# Study Questions: A Nanobody Against an LGFP Repeat Protein

The target is the LGFP repeat-containing protein from Microbacterium.

Target sequence: QYPTGPVVCGKLQDGCYQNFQGGAISWTESTGAWETHGVIRTYWRAQDFERGEMGYPTGAVKQMSDAAEQSFQGGTARWDAQTDSVSLIR

Starting binder, a nanobody: QVQLQESGGGLVQAGGSLRLSCAASGNTFSIIEMGWYRQAPGKEREFVAAITRGGTTFYADSVKGRFTISRDNAKNTVYLQMNSLKPEDTAVYYCASNYERYWGQGTQVTVSS

Backbone model:
């Protein structure tokens, strides 16, 4: 997928991000670079991205047959296929 | 390619209600998410609400309990019902789809005290 905007830096924790057609890559020196997309990224956006309790992503999406998870500094976002909901697990 | 058109903005007194609409046209079968953003003068654009094709909704904390996002698939339209409006809700409201890939032109909402 192609970038849809420039690299933007100067965010909290000296973080940076870049938007792409299907999501975004966000990074800091301590977390490394991780992509977010889909419903987990929408959840993160609703929590005010890195400015909220979740902080930055710290890992890739872990896809399971009936769920997906992604770790963040403030916890793990979990999408549950049966309920079609996302929650933060600490 | 998707085109988005907002409507329903206007002037309303604090405590009042407005309902915004966002009509989608073009390749509407490719739409997997739609949402609302707003931008007040001198501030960054901020997330308000989103709804997925499956009907899952998300809200910013500042609007939770007052705003409701919904969709009418037959009309390819997403609505934002805004209740208990406050002066701080004053902004241009933008519709967006497919995780901010497509944007409408915006509709002004002004809440007077």
């Amino acid at each position: 997928q192609y970038p849809t905007g420039p690299v933007v830096c100067g965010k909290l924790q000296d973080g940076c991000y870049q938007n792409f057609q299907g999501g975004a890559i966000s990074w800091t020196e301590s977390t490394g670079a991780w992509e977010t997309h889909g419903v987990i990224r929408t959840y993160w956006r609703a929590q005010d991205f890195e400015r909220g309790e979740m902080g930055y992503p710290t890992g890739a999406v872990k896809q399971m047959s009936d769920a997906a998870e992604q770790s963040f500094q403030g916890g793990t976002a979990r999408w549950d296929a049966q309920t079609d909901s996302v929650s933060l697990i600490r | 390619q998707v085109q988005l058109q907002e409507s329903g903005g206007g002037l309303v007194q604090a405590g009042g209600s407005l309902r915004l609409s966002c009509a989608a046209s073009g390749n509407t079968f490719s739409i997997i998410e739609m949402g609302w953003y707003r931008q007040a003068p001198g501030k960054e654009r901020e997330f308000v609400a989103a709804i997925t094709r499956g009907g899952t909704t998300f809200y910013a904390d500042s609007v939770k309990g007052r705003f409701t996002i919904s969709r009418d698939n037959a009309k390819n339209t997403v609505y934002l019902q805004m209740n208990s409006l406050k002066p701080e809700d004053t902004a241009v409201y933008y519709c967006a789809s497919n995780y901010e890939r497509y944007w409408g032109q915006g509709t002004q909402v002004t809440v007077s005290s």

Every structure and binding effect below is computed, and only experiments could confirm them.

## CDR2 across the target's helix and strand

Problem: The first mutant carries F58W in CDR2 and R101H in CDR3 (numbers simply count along each chain). The binder's Phe58 packs against the target's Val39, Thr42 and Tyr43, while its Arg101 only grazes the target's Gln21. Is this mutant predicted to bind better, worse, or the same as the starting design?

Solution: Worse, by prediction, so the starting design remains the best design so far. The model gives no trustworthy placement for either new side chain. Tryptophan is bulkier than phenylalanine and may fit poorly against the helix, but the two mutations came together and neither can be blamed alone.

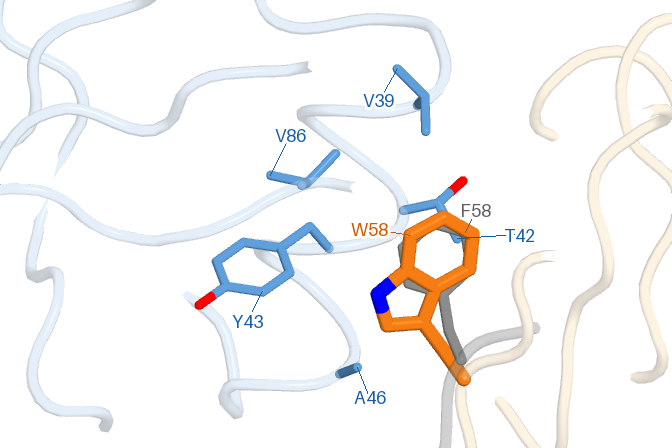
Close-up of F58W, with the old side chain in gray, the new one in orange, and the target's Val39, Thr42, Tyr43, Ala46 and Val86 in blue. Each close-up shows one of several predicted models, with close polar atoms joined by dashes; only those that persist from model to model count as bonds in the text.

Problem: The next mutant puts G54E and Y59W into CDR2. The binder's Gly54 sits at the edge of the target's Asp84, and its Tyr59 makes slight contact with the target's Ala46. Would the modelled complex be more or less stable?

Solution: Less stable, according to the model, and neither mutation is kept. The new contacts can't be read with confidence. A likely contributor is charge: Glu54 would bring a negative group towards Asp84, which is also negative. Y59W may matter too.

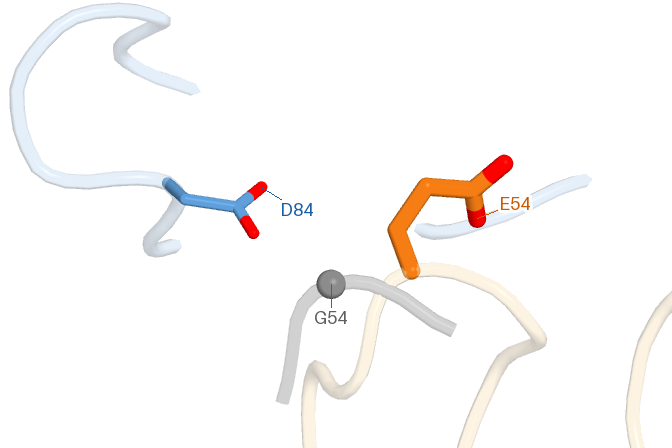
Close-up of G54E beside the target's Asp84.

Problem: Now T52L and G54K enter CDR2 together. The binder's Thr52 lightly touches the target's Val39 and Asp84, and Gly54 again has only its slight contact with Asp84. Does this mutant gain or lose predicted affinity?

Solution: It gains predicted affinity, and by a large margin. Both mutations are carried forward. Leu52 now packs on Val39 and Asp84. Lys54 packs on Asp84, and its side chain hydrogen-bonds to the backbone of the target's Ala81. Elsewhere, the binder's Tyr99 adds contact with Val39, while Thr56 loses one of its hydrogen bonds to Asp84 and Glu100 keeps its salt bridge to the target's Arg45 but no longer packs there. Plausibly, an apolar leucine suits Val39 and a positive lysine suits Asp84, though their shares can't be separated.

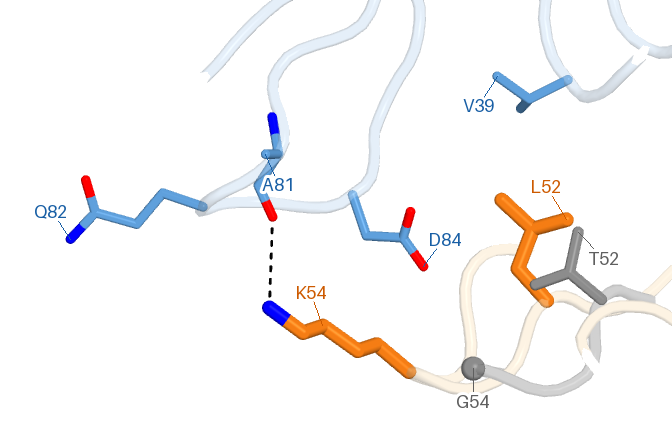
Close-up of T52L and G54K with the target's Val39, Ala81, Gln82 and Asp84.

Problem: This mutant has one mutation, T56Q. In the best design so far, the side chain of the binder's Thr56 hydrogen-bonds to the backbone of the target's Asp84. Would you expect T56Q to help the binder engage the target?

Solution: Yes, it is predicted to help, and T56Q is kept. Gln56 packs on the target's Ser85, and its side chain hydrogen-bonds to the backbone of Val86. The backbones of the binder's Arg53 and Lys54 also gain hydrogen bonds to Asp84, while Phe58 gives up its contact with Val39. Glutamine is longer than threonine and still polar, which probably lets it reach further along the strand. With nothing else changed, the predicted gain belongs to this mutation.

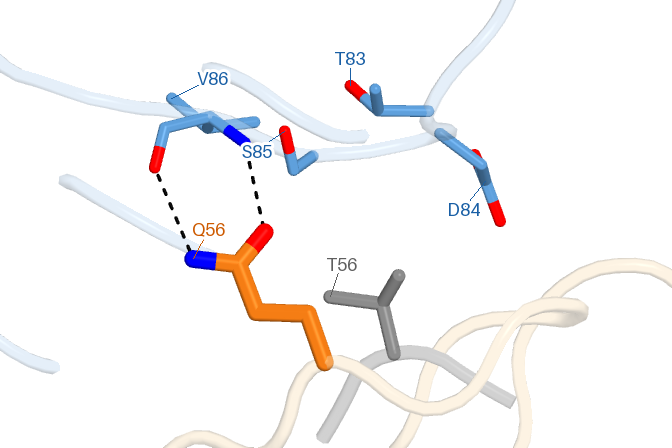
Close-up of T56Q with the target's Thr83, Asp84, Ser85 and Val86.

Problem: L52H and Q56I now change two positions already altered once. Leu52 packs on the target's Val39 and Asp84; Gln56 packs on Ser85 and bonds to the backbone of Val86. Which direction does predicted binding move?

Solution: Sharply downward in the model, so Leu52 and Gln56 stay. No reliable pose shows what the new residues touch. Histidine is more polar than leucine beside Val39, and isoleucine's side chain cannot hydrogen-bond as glutamine's does. Either loss could contribute.

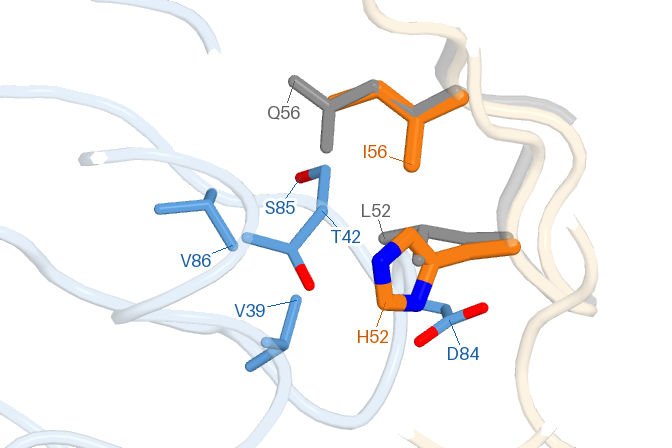
Close-up of L52H and Q56I, laid onto the earlier design's pose, with the target's Val39, Thr42, Asp84, Ser85 and Val86.

## CDR1 and CDR3 near Arg45

Problem: The next mutant combines I31L in CDR1 with E100Q in CDR3. The binder's Ile31 has no steady contact with the target, whereas Glu100 forms a salt bridge with the target's Arg45. Is the mutant predicted to be better, worse, or the same as the best design so far?

Solution: Better, by prediction, and both mutations are carried forward. Gln100 replaces the salt bridge with a hydrogen bond to Arg45, and the binder's Tyr37 loses its own hydrogen bond to that residue. Leu31 still makes no steady contact. These changes don't explain the gain: on paper, Arg45 has lost partners. Nor can the credit be divided between the two mutations.

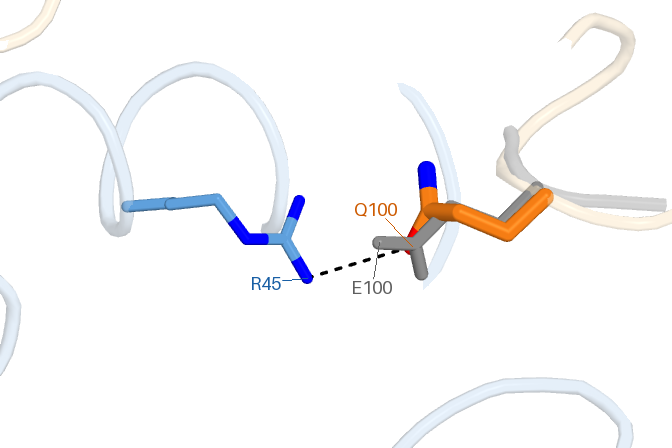
Close-up of E100Q with the target's Arg45.

## CDR2 and CDR3 around the helix

Problem: F58Y and Y59T are neighbours in CDR2. The binder's Phe58 now packs on the target's Thr42, Tyr43 and Ala46, and Tyr59 still only skims Ala46. Would this mutant make the modelled complex more or less stable?

Solution: Much less stable, the model suggests, and neither mutation is kept. The new arrangement is too uncertain to describe. Tyrosine differs from phenylalanine by a hydroxyl, and that added polar group may be unwelcome where Phe58 packs. The effect of Y59T is mixed in.

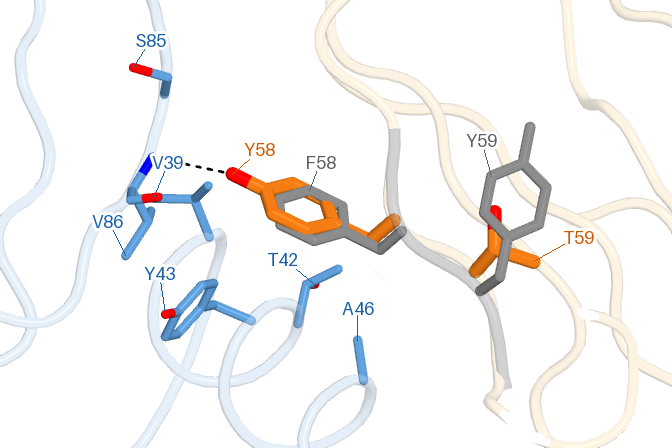
Close-up of F58Y and Y59T with the target's Val39, Thr42, Tyr43, Ala46, Ser85 and Val86.

Problem: R53M in CDR2 is paired with Y99A in CDR3. The binder's Arg53 uses its backbone to hydrogen-bond to the target's Asp84, and Tyr99 packs on the target's Gly38 and Val39. Does the mutant gain or lose predicted affinity?

Solution: It loses a great deal of predicted affinity, and the best design so far is unchanged. Neither new residue has a dependable placement. Alanine is far smaller than tyrosine and probably leaves much of the contact with Gly38 and Val39 unfilled, but R53M could share the blame.

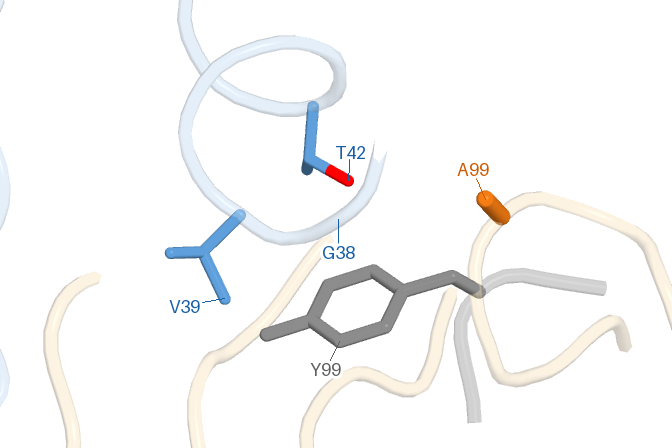
Close-up of Y99A with the target's Gly38, Val39 and Thr42.

Problem: Y59H and Y99M test the same CDR3 position with a different partner. Tyr59 grazes the target's Ala46, and Tyr99 packs on Gly38 and Val39. Would you expect this pair to help the binder engage the target?

Solution: No, the pair is predicted to hinder engagement, and it is dropped. Met99 keeps its contact with Gly38 but loses Val39. His59 touches Ala46 as lightly as before, and the binder's Glu33 gains contact with the target's Thr42. The lost contact with Val39 is a reasonable suspect, since methionine lacks tyrosine's aromatic ring.

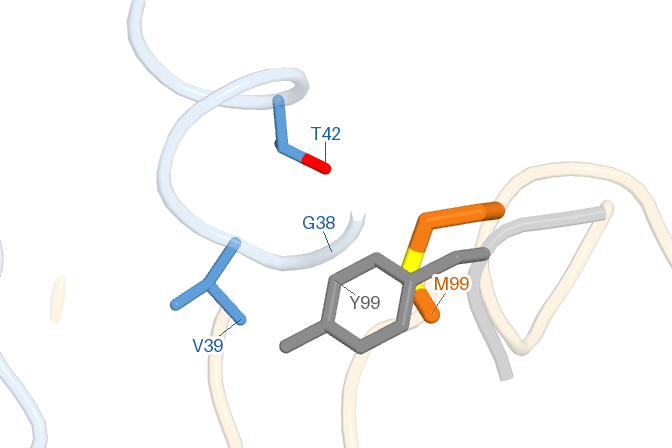
Close-up of Y99M with the target's Gly38, Val39 and Thr42.

Problem: L52P and Y59A both fall in CDR2. Leu52 packs on the target's Val39 and Asp84; Tyr59 has its slight contact with Ala46. Which direction does predicted binding move?

Solution: Far downward in the prediction, so both original residues stay. The model settles on no clear contacts for the replacements. Proline is smaller than leucine and stiffens the backbone, so it may fill the space beside Val39 poorly. Y59A was not tested separately.

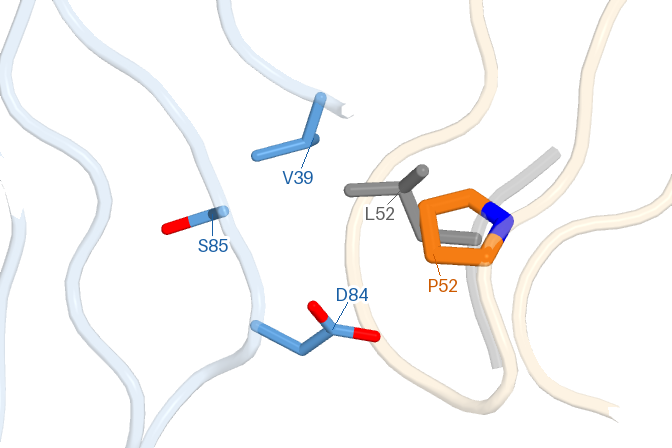
Close-up of L52P with the target's Val39, Asp84 and Ser85.

Problem: A50R and K54R each introduce an arginine into CDR2. The binder's Ala50 lightly touches the target's Thr42. Lys54 packs on Asp84, bonds to it through its backbone, and uses its side chain to bond to the backbone of the target's Gln82. Is the mutant predicted to be better, worse, or the same?

Solution: Much worse, by prediction, and neither arginine is kept. Their contacts remain unresolved. K54R preserves the positive charge, so charge alone evidently does not rescue this pair. A large arginine in place of small Ala50 may crowd the interface near Thr42.

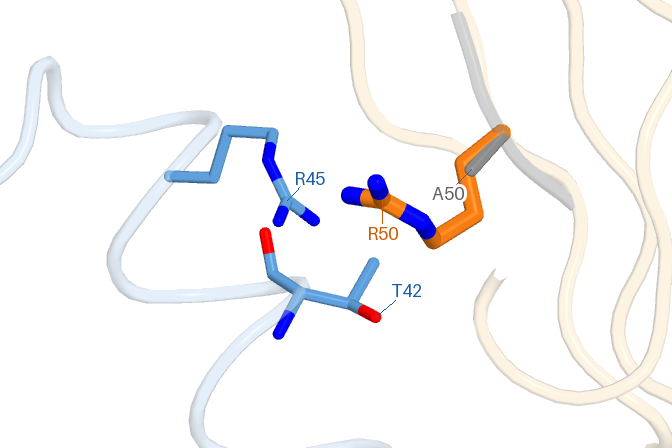
Close-up of A50R, laid onto the earlier design's pose, with the target's Thr42 and Arg45.

Problem: L52I and Y59F are both conservative mutations. Leu52 packs on the target's Val39 and Asp84, and Tyr59 brushes Ala46. Is the modelled complex more or less stable with them?

Solution: Much less stable, according to the model, and the best design so far stands. Yet Ile52 and Phe59 touch the same target residues as their predecessors, and Phe58 even regains contact with Val39. The contacts offer no explanation for so large a loss.

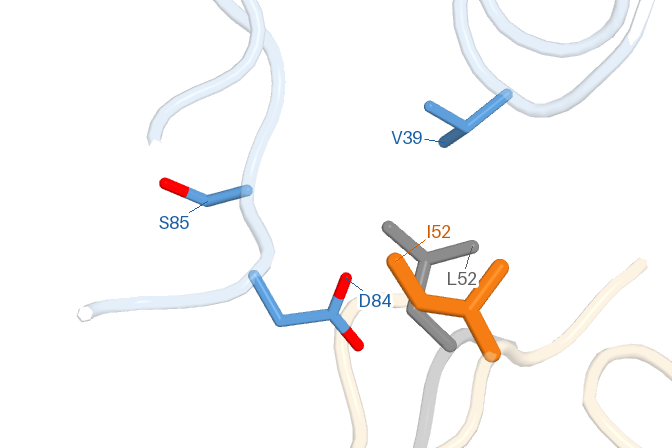
Close-up of L52I with the target's Val39, Asp84 and Ser85.

## CDR3 and CDR2, from Gly38 to Asp84

Problem: Y99F stands alone. It removes only the hydroxyl from the binder's Tyr99, which packs on the target's Gly38 and Val39. Does the mutant gain or lose predicted affinity?

Solution: Neither, to any clear degree; predicted affinity is about the same, and Y99F is not carried forward. Phe99 packs on the same two residues. The aromatic ring probably matters more here than the hydroxyl.

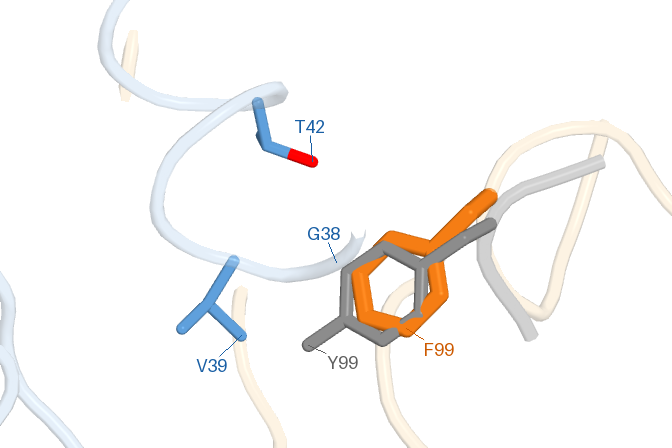
Close-up of Y99F with the target's Gly38, Val39 and Thr42.

Problem: A50P and R53P place two prolines in CDR2. Ala50 lightly touches the target's Thr42, and the backbone of Arg53 hydrogen-bonds to Asp84. Would you expect these mutations to help?

Solution: No, they are predicted to hinder engagement severely, and both are rejected. No new contacts can be assigned with confidence. Proline restricts the backbone, which may disturb a segment that binds partly through its backbone. Which proline does more harm is unknown.

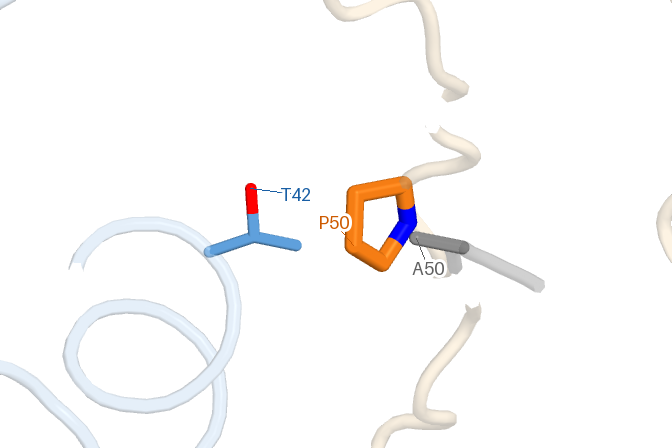
Close-up of A50P with the target's Thr42.

Problem: Y99F returns, now beside N98D. The binder's Asn98 has no steady contact with the target; Tyr99 packs on Gly38 and Val39. Which direction does predicted binding move?

Solution: Upward in the prediction, and both mutations are carried forward. Phe99 keeps its contacts and Asp98 makes none that are steady, but the binder's Glu33 now packs on and hydrogen-bonds to the target's Thr42. Since Y99F alone changed little, N98D or the combination probably matters. How residue 98 would exert that effect is not clear from the contacts.

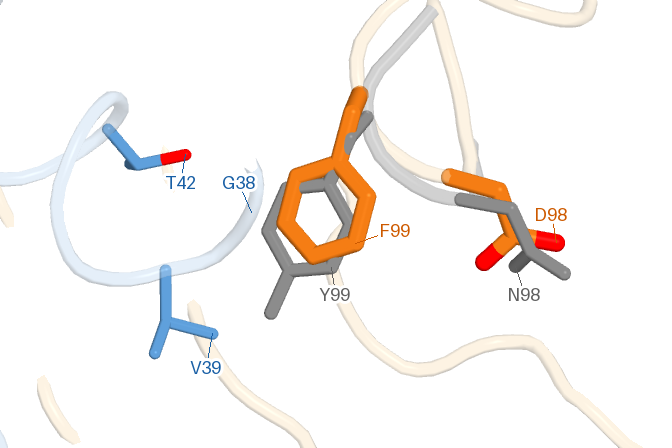
Close-up of N98D and Y99F with the target's Gly38, Val39 and Thr42.

Problem: Y59D is a single mutation in CDR2, exchanging a large aromatic residue for a small, negative one. Tyr59 only skims the target's Ala46. Is the mutant predicted to be better, worse, or the same?

Solution: About the same, by prediction, so Tyr59 is retained. Asp59 makes the same slight contact with Ala46. A residue so marginal to the interface can probably change character at little cost.

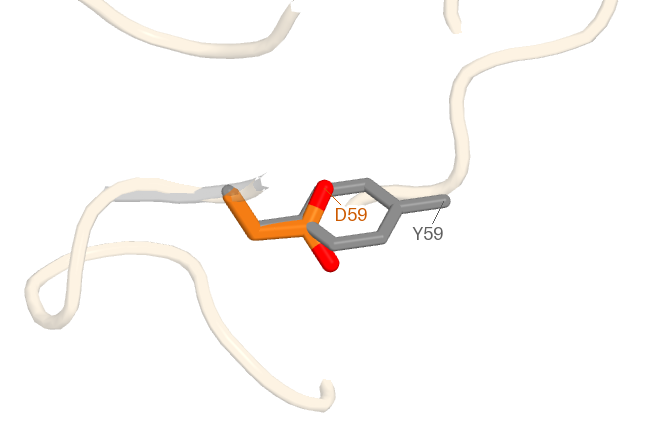
Close-up of Y59D, with no target residue close enough to be drawn.

Problem: L52W and F58D alter two packing residues at once. Leu52 lies against the target's Val39 and Asp84, and Phe58 against Thr42, Tyr43 and Ala46. Would the modelled complex be more or less stable?

Solution: Much less stable, the model indicates, and neither mutation is kept. The new side chains have no convincing placement. F58D swaps an apolar ring for a negative charge, a poor match for a packing site, while tryptophan may be too large at 52. Their effects can't be separated.

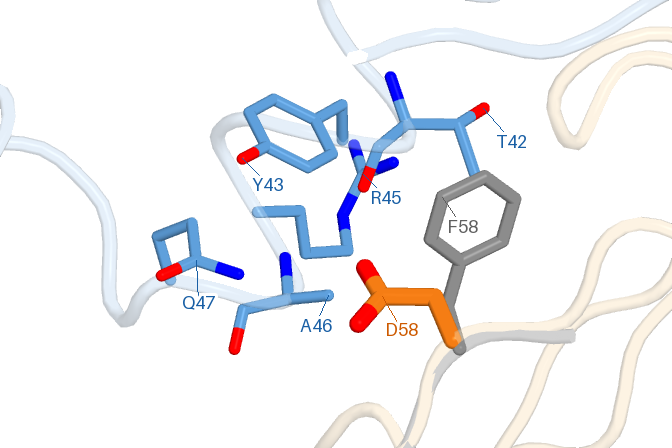
Close-up of F58D, laid onto the earlier design's pose, with the target's Thr42, Tyr43, Arg45, Ala46 and Gln47.

The best design overall is the one containing N98D and Y99F, along with the earlier T52L, G54K, T56Q, I31L and E100Q. It is predicted to bind far better than the starting design.

Final binder sequence: QVQLQESGGGLVQAGGSLRLSCAASGNTFSLIEMGWYRQAPGKEREFVAAILRKGQTFYADSVKGRFTISRDNAKNTVYLQMNSLKPEDTAVYYCASDFQRYWGQGTQVTVSS

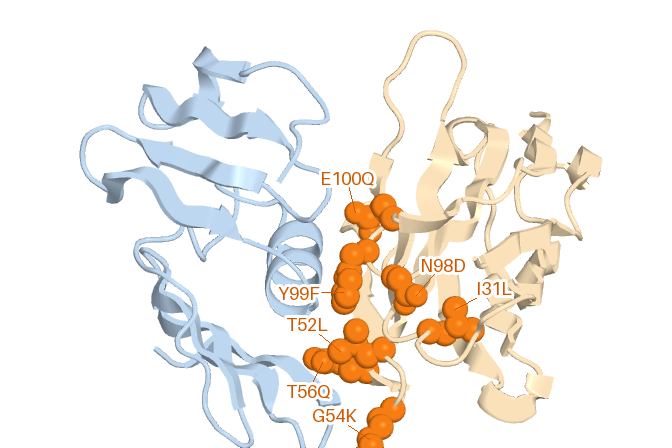
The whole final complex, with the target in pale blue, the binder in pale orange, and the side chains that differ from the start as orange spheres.

## What this target wants from a binder

The predictions favor a CDR2 that packs on the target's helix and follows its strand. Position 52 favors leucine beside Val39 and Asp84; histidine, proline, tryptophan and even isoleucine all appeared in losing pairs. Position 58 favors phenylalanine, with tryptophan, tyrosine and aspartate faring badly in pairs. Position 56 has the clearest evidence: glutamine, tested alone, beats threonine. Lysine at 54 suits the surroundings of Asp84, whereas glutamate and arginine came with losses. Small Ala50 and the backbone contact of Arg53 also seem worth preserving.

In CDR3, position 99 wants an aromatic ring, either tyrosine or phenylalanine. Glutamine at 100 serves Arg45, though its benefit is entangled with I31L. Glu33 in CDR1 and Phe47 in the framework complete the modelled interface, but neither was varied. Position 59 looks tolerant, at least of aspartate.

The predictions advise against negative charge near Asp84, polar or charged replacements for Phe58, and proline in CDR2. Because most failures involved two mutations, these remain leads to test one at a time.